Student: The target is the adenosine monophosphate-protein transferase NmFic.

Target sequence: MSKIVGEPYGATPLDPDELKGLKHKHVRTRGQLDELEQFNIQEGLKWLNQLKKVELFCDSFARELHEKLFGQVWDWAGTFRLTEKSIGIVPYQIPVQLRQLLDNARYWVEHQTYSPLEFAARFHHKLVFIHPFPNGNGRHARIMADTVLTKVLGQKPIDWAGGFDIQRMSSRRTQYIEALRAADGGDIGPLLAFVS

Starting minibinder: MTYEELMQLAAAAQGEPGPYGGVAEEVREALREVFSYIEQPRVSERQVRRSRALLREVLERDDLSPETRAAIRDLFKDVKYLVHLN

Co-folded model of the target and the binder:
Amino acid sequence: MSKIVGEPYGATPLDPDELKGLKHKHVRTRGQLDELEQFNIQEGLKWLNQLKKVELFCDSFARELHEKLFGQVWDWAGTFRLTEKSIGIVPYQIPVQLRQLLDNARYWVEHQTYSPLEFAARFHHKLVFIHPFPNGNGRHARIMADTVLTKVLGQKPIDWAGGFDIQRMSSRRTQYIEALRAADGGDIGPLLAFVS
Amino acid sequence: MTYEELMQLAAAAQGEPGPYGGVAEEVREALREVFSYIEQPRVSERQVRRSRALLREVLERDDLSPETRAAIRDLFKDVKYLVHLN
């Protein structure tokens, strides 16, 4: 049973389904988990920032990034999910669909098919639509898009409503969510506006 | 939309006096629980499923105005997308 009104967010117990694969067996609250994940992500970003020659458009990089962001905390980091979720494609299609996306993204960059921001919107949307990992897909996909923008396209990272780790309820957070729903329905316009 | 904004929409459609007069207790409790989850930085898969179940139950009622029903239906569609915050 979830905690209800009156509990500080950081003290709220984790749901049982949130504990699967957690390496730190003593962790029980959202605050403890958030702190561990934030530390791990900062270490992963340091690793990412130090890379000089990297092939971004291959599934091994996508998996390695996820492992670097979450692998100190989660035993499933860097591995594709095996179960269906509320969002995402059927698990057995993940390897082929991710490879197709990355091949398309390489083509789009090489041929300048889209402006940098439209590329980022379409690339990000496809990544979260596939939903490759058991969790952390949003932060991973936002960082992936920012990485291509900064390392390949010479652009600034996107303002993801407070950064890649969207933490606050806001009108921009709501716009992001609605934009992803519109993109699922075939209308990239709201997401393109959001990233611009 | 906030909990308060949705509750005020629902109360206005009932035409009864008071801050939430006329809105059924079950609707108020369901929406309070849903908003307690979706206002957090991250939302678990379990919380998404719970939220959608609560909203589906509210949408089965016959005492919602068309405006209130539309707002709750939009919330129902959006809740699963909150997983992308993770």
């Amino acid at each position: 049973m979830s905690k209800i009104v009156g509990e500080p967010y950081g003290a709220t117990p984790l749901d049982p389904d949130e504990l699967k694969g957690l390496k730190h067996k003593h962790v029980r609250t959202r605050g403890q988990l958030d702190e561990l994940e934030q530390f791990n992500i900062q270490e992963g970003l340091k690793w990412l920032n130090q890379l000089k020659k990297v092939e971004l458009f291959c599934d091994s990089f996508a998996r390695e990034l996820h492992e670097k962001l979450f692998g100190q905390v989660w035993d499933w980091a860097g591995t594709f999910r095996l179960t269906e979720k509320s969002i995402g494609i059927v698990p057995y299609q993940i390897p082929v669909q991710l490879r197709q996306l990355l091949d398309n993204a390489r083509y789009w960059v090489e041929h300048q098919t889209y402006s940098p921001l439209e590329f980022a919107a379409r690339f990000h949307h496809k990544l979260v639509f596939i939903h490759p990992f058991p969790n952390g897909n949003g932060r991973h996909a936002r960082i992936m898009a920012d990485t291509v923008l900064t390392k390949v396209l010479g652009q600034k990272p996107i303002d993801w409503a407070g950064g890649f780790d969207i933490q606050r309820m806001s009108s921009r957070r709501t716009q992001y969510i609605e934009a992803l729903r519109a993109a699922d329905g075939g209308d990239i316009g709201p997401l393109l506006a959001f990233v611009s | 939309m906030t909990y308060e904004e949705l509750m005020q929409l629902a109360a206005a459609a009932q035409g009864e006096p008071g801050p939430y007069g006329g809105v059924a207790e079950e609707v108020r409790e369901a929406l309070r629980e849903v908003f307690s989850y979706i206002e957090q930085p991250r939302v678990s898969e379990r919380q998404v499923r719970r939220s959608r179940a609560l909203l589906r139950e509210v949408l089965e009622r016959d005492d919602l105005s068309p405006e209130t029903r539309a707002a709750i239906r939009d919330l129902f569609k959006d809740v699963k997308y909150l997983v992308h915050l993770n």

All structures and binding effects here are a model's predictions, not measurements.

Is the candidate with S44T, E60R and H84A a stronger or weaker binder than the starting design?

Tutor: Stronger, by prediction, so it becomes the incumbent. In the binder's fourth helix, Ala84 keeps a backbone hydrogen bond to target Arg142 but gives up histidine's packing against target Ile87, Val128 and Leu180. Loop residue Thr44 loses serine's hydrogen bond to target Asp15, and position 60 stays off the interface. Binder Asp74 gains a salt bridge to target Arg181. Perhaps the smaller alanine lets the helix settle better, but no edit is isolated.

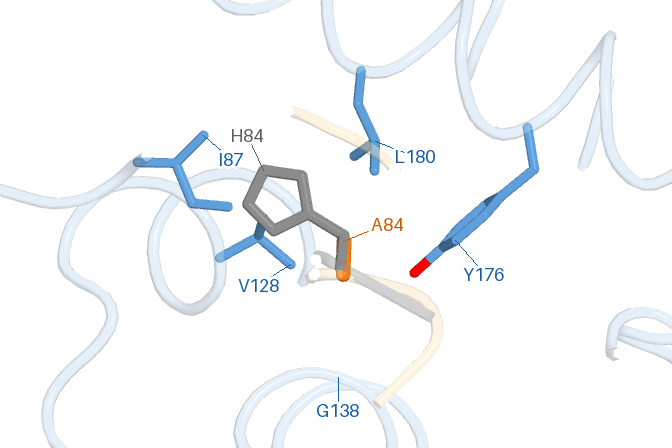
H84A near target Ile87, Val128 and Leu180, with the old side chain gray, the new one orange and target residues blue. Each close-up shows one of several predicted models, with close polar atoms joined by dashes; the description keeps to bonds found in a majority of the models.

Student: How do Y37Q, R42Y and T44E compare with the incumbent?

Tutor: They probably underperform it. In the binder's loop, Tyr42 hydrogen-bonds to target Arg139 but sacrifices arginine's salt bridge to target Asp34. Glu44 bonds to target Asn135, yet brings negative charge near target Glu18. Either charge change could hurt. Position 37 makes no lasting contact.

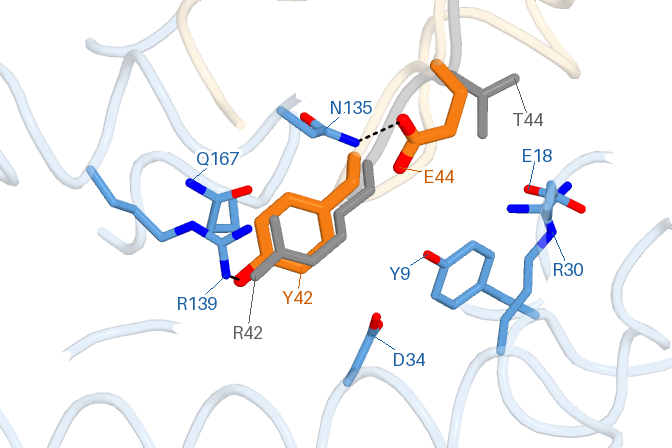
R42Y and T44E near target Glu18, Asp34, Asn135 and Arg139.

Student: Is E45D a gain-of-affinity edit?

Tutor: Yes, predicted affinity improves, making this the incumbent. In the binder's third helix, aspartate retains glutamate's contact with target Lys85 and its hydrogen bonds to the backbone and side chain of target Ser86. The shorter acid may hold these with less flexibility to lose, though the contacts change little.

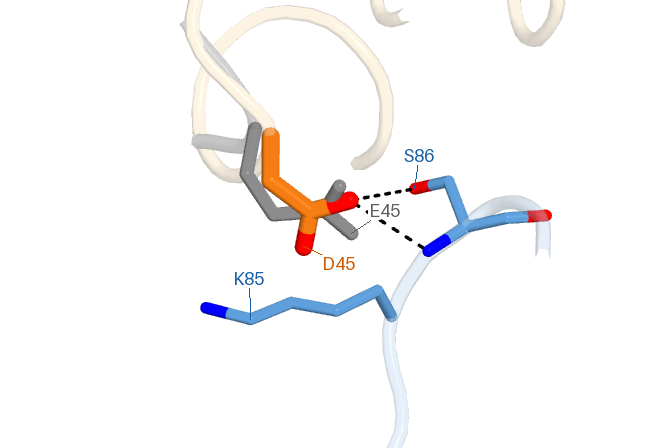
E45D beside target Lys85 and Ser86.

Student: Do M1I, R49Q and Y81N improve binding?

Tutor: No, modelled binding is far worse, and the binder shifts position. Binder Tyr81 lies against target Ile177, Leu180, Arg181 and Asp184, whereas the small, polar asparagine only grazes Ile177. Binder position 1 loses its backbone bond to target Glu178, and position 49 its faint touch on target Ser86. Losing the ring is a plausible main cause.

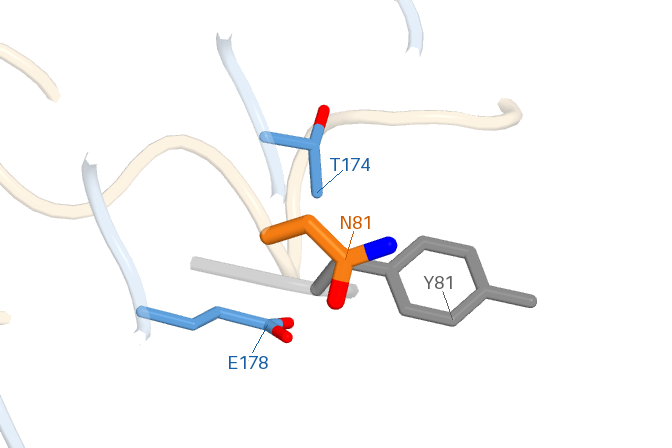
Y81N near target Thr174 and Glu178, with the old binder overlaid on the new pose.

Student: Should R49Y, Y81K and A84I go into affinity maturation?

Tutor: No, they seem to undermine predicted binding severely. The model finds no reliable placement, so the new contacts are unknown. Binder Lys81 would replace a ring with positive charge near target Arg181, and branched Ile84 might crowd its site, but Tyr49 could also contribute.

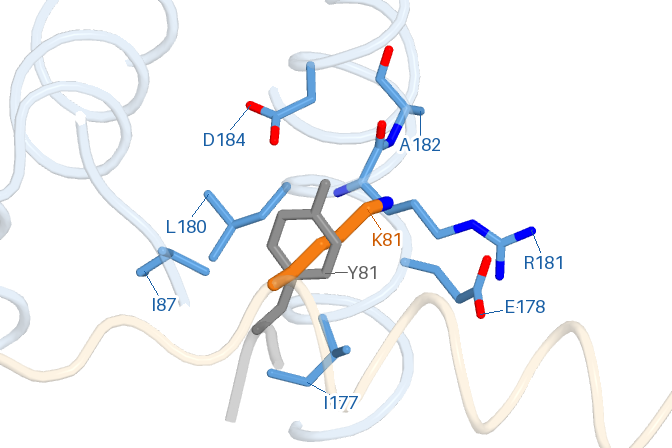
Y81K overlaid on the earlier pose, near target Ile177, Leu180, Arg181 and Asp184.

Student: Is the R42E candidate stronger or weaker?

Tutor: Weaker, the model predicts. Binder Glu42 forms a salt bridge with target Arg30, but trades arginine's attraction to target Asp34 for likely repulsion from Asp34 and Glu37. This acidic patch appears to prefer a positive partner, despite nearby target Arg139.

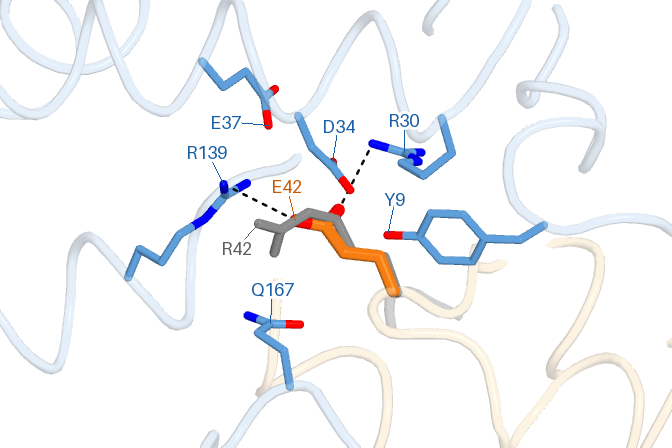
R42E among target Arg30, Asp34, Glu37 and Arg139.

Student: How does R49T fare against the incumbent?

Tutor: It probably falls short. In the binder's third helix, threonine hydrogen-bonds to target Ser86, which arginine only brushes, while binder Phe35 loses touch with target Met169. The contacts don't clearly explain the decline.

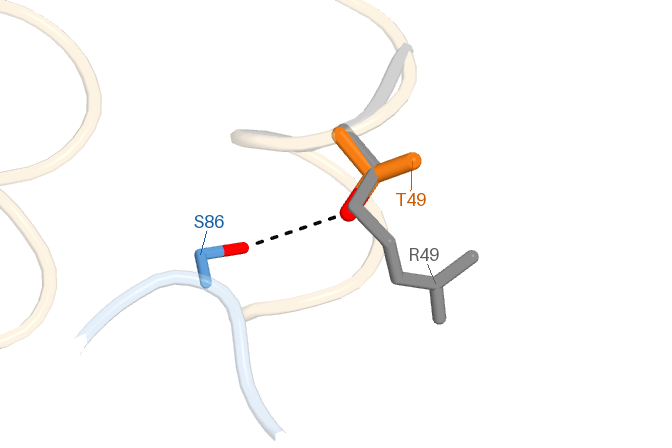
R49T beside target Ser86.

Student: Does Y3F raise affinity?

Tutor: No, it lowers computed affinity. Tyr3, in the binder's first helix, rests against target Met169, Ser170, Ser171 and Thr174; phenylalanine keeps none of this. Binder Leu6 and Met7 also leave Met169. The hydroxyl may suit this partly polar surface and help seat the helix.

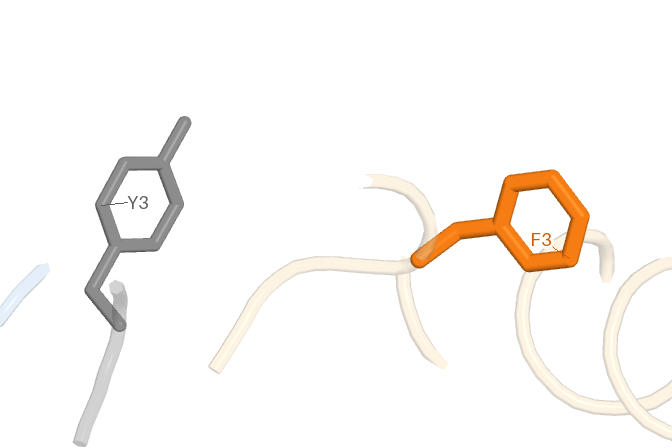
Y3F with the old binder overlaid on the new pose and no target residue close enough to draw.

Student: Does Y81F improve binding?

Tutor: No, it is predicted to be roughly neutral, so the incumbent stays. Binder Phe81 loses the hydrogen bond to target Asp184 but still covers target Ile177, Leu180, Arg181 and Asp184. Here the ring seems to matter more than the hydroxyl.

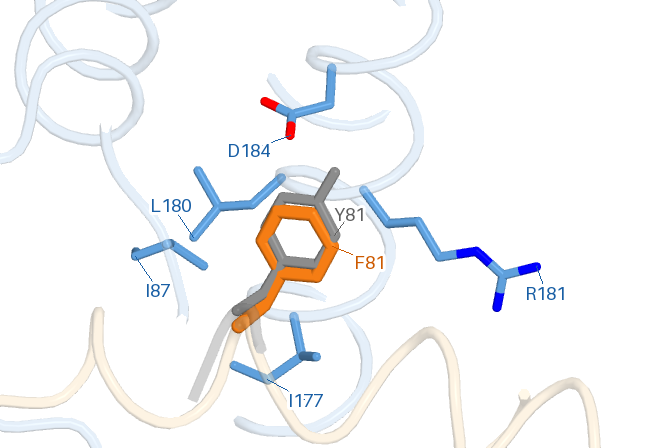
Y81F against target Ile177, Leu180, Arg181 and Asp184.

Student: Should Q14E, F35Y and R42M be carried forward?

Tutor: No, they are expected to weaken binding. Binder Met42 still touches target Arg139 but cannot form the salt bridge to target Asp34. In the binder's second helix, Tyr35 loses phenylalanine's contact with target Met169, while position 14 remains uninvolved. Either loss could be responsible.

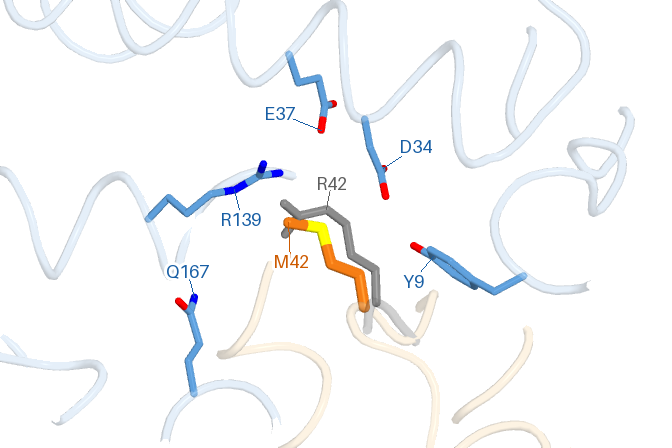
R42M near target Asp34, Glu37 and Arg139.

Student: Is the candidate with A10I, Q40I and L82I stronger or weaker?

Tutor: Much weaker, in the model. Binder loop residue Gln40 leans on target Tyr9 and bonds through its backbone to target Arg173; isoleucine loses both interactions, perhaps because its branching alters the loop. Binder Ile82 keeps leucine's contact with target Ile177. Position 10 doesn't reach the target, though extra bulk there could disturb the first helix, whose Tyr3 loses contacts.

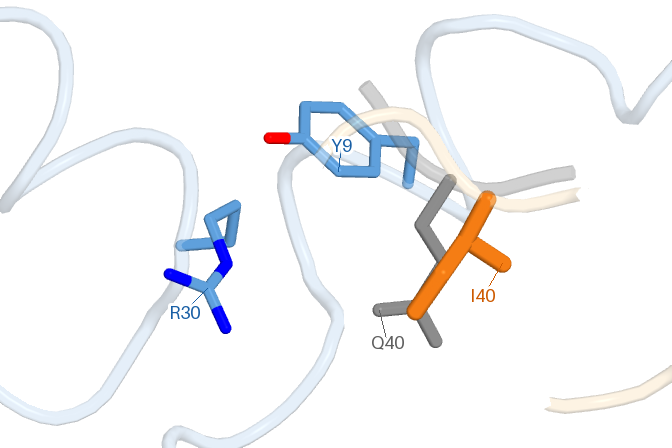
Q40I near target Tyr9 and Arg30.

Student: How do R42T, R73E and K77D affect the binder?

Tutor: They probably leave it weaker than the incumbent. Binder Asp77 replaces a like-charge encounter with a salt bridge to target Arg181, and position 73 stays out of contact. Binder Thr42 bonds to target Tyr9 but abandons target Asp34. Every replacement of Arg42 so far loses that bridge and fares worse, although only R42E is isolated.

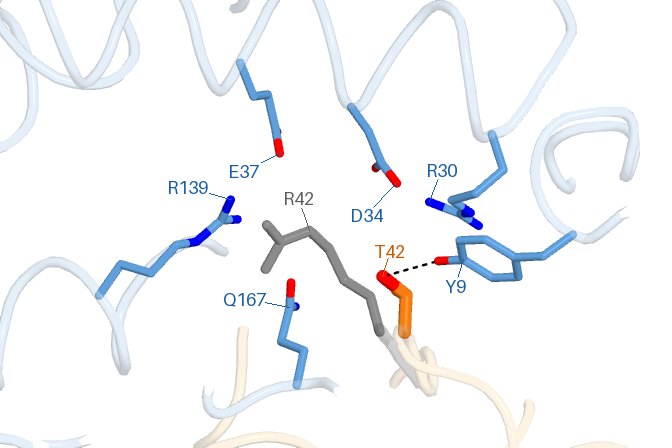
R42T near target Tyr9, Arg30 and Asp34.

Student: Are I38L, D78L and L85K a gain in affinity?

Tutor: No, predicted affinity falls sharply, with no dependable bound arrangement. In the incumbent, binder Leu85 nestles against target Ile166, Arg173 and Tyr176, where lysine's charge would probably be unwelcome. D78L removes the acid that pairs with target Arg181, and I38L alters a residue whose backbone bonds to target Arg173. Their effects can't be separated.

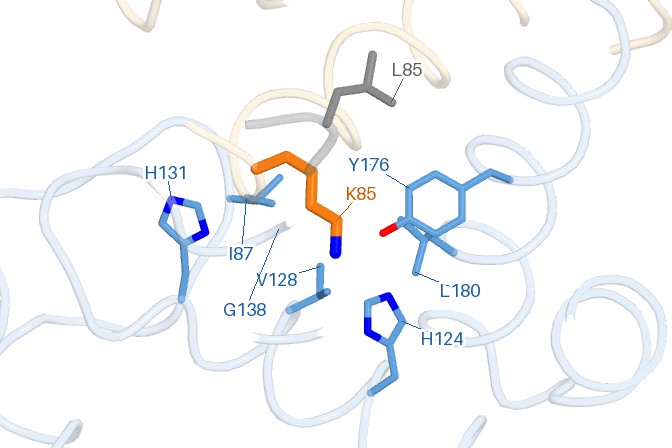
L85K overlaid on the earlier pose, near target Val128, Tyr176 and Leu180.

Student: Do K77E, V83A and A84H improve binding?

Tutor: No, computed binding is much worse. Binder His84 regains its contacts with target Ile87, Val128 and Leu180, Ala83 still touches Ile87, and Glu77 meets target Arg181 without a salt bridge. Meanwhile binder Tyr3 loses contact with target Met169 and Ser170. This fits a preference for alanine at 84 without proving it.

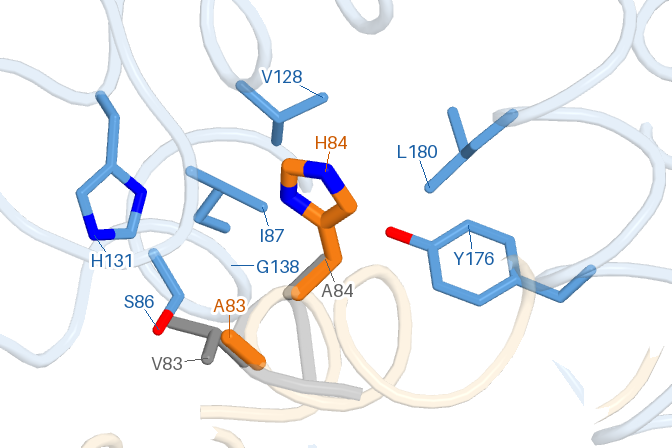
A84H and V83A near target Ile87, Val128 and Leu180.

Student: Should E39D, P41E and T44I go into affinity maturation?

Tutor: No, they appear to damage modelled binding badly. The binder's shorter Asp39 no longer reaches target Ile4 and Met169. Binder Glu41 gains a salt bridge to target Arg168, but loses proline's packing against target Tyr9 and approaches the like charge of target Asp34. Binder Ile44 moves from target Glu18 toward Pro13, Leu14 and Asp15. Losing proline's rigidity may also unsettle the loop.

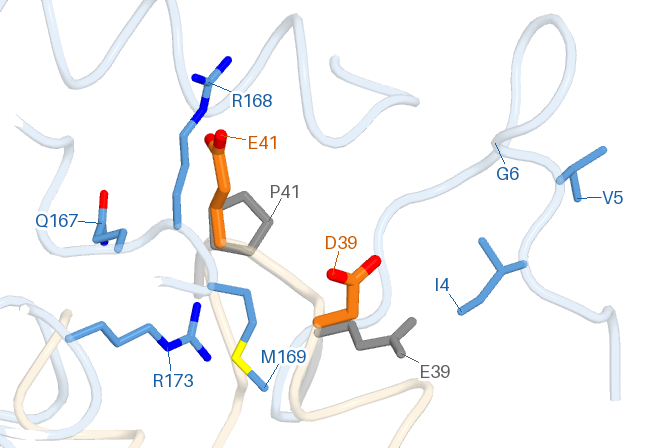
P41E and E39D near target Ile4, Gln167, Arg168 and Met169.

Student: Which design comes out best?

Tutor: The one carrying S44T, E45D, E60R and H84A, predicted to bind far better than the start, with a confidently modelled interface.

Final sequence: MTYEELMQLAAAAQGEPGPYGGVAEEVREALREVFSYIEQPRVTDRQVRRSRALLREVLRRDDLSPETRAAIRDLFKDVKYLVALN

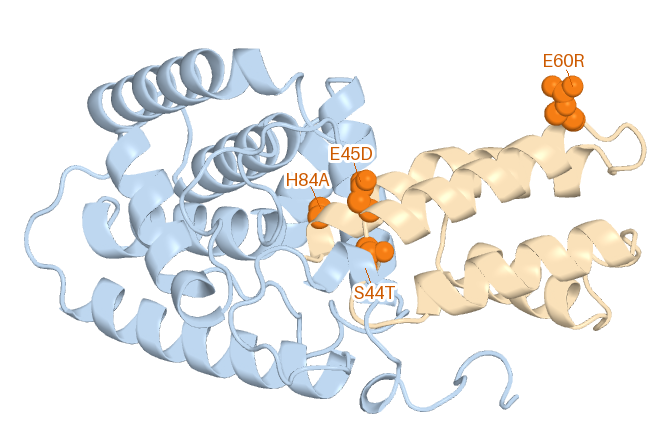
The final complex, with the target pale blue, the binder pale orange and the changed side chains as orange spheres.

Student: What does this target want from a binder?

Tutor: In the binder's fourth helix, the predictions favor an aromatic ring at 81 against target Ile177, Leu180 and Arg181. More tentatively, they favor leucine at 85, alanine at 84, and acids at 74 and 78 pairing with target Arg181.

Elsewhere on the binder, they favor Arg42 facing target Asp34, the short acid Asp45 at target Ser86, Tyr3 beside target Met169, and keeping Gln40, Pro41 and Arg49.

They argue against an acid at 42, removing the hydroxyl at 3 and, probably, losing the ring at 81 or putting charge at 85. A new hydrogen bond or salt bridge is not enough by itself, since several candidates gain one and are still predicted to bind worse.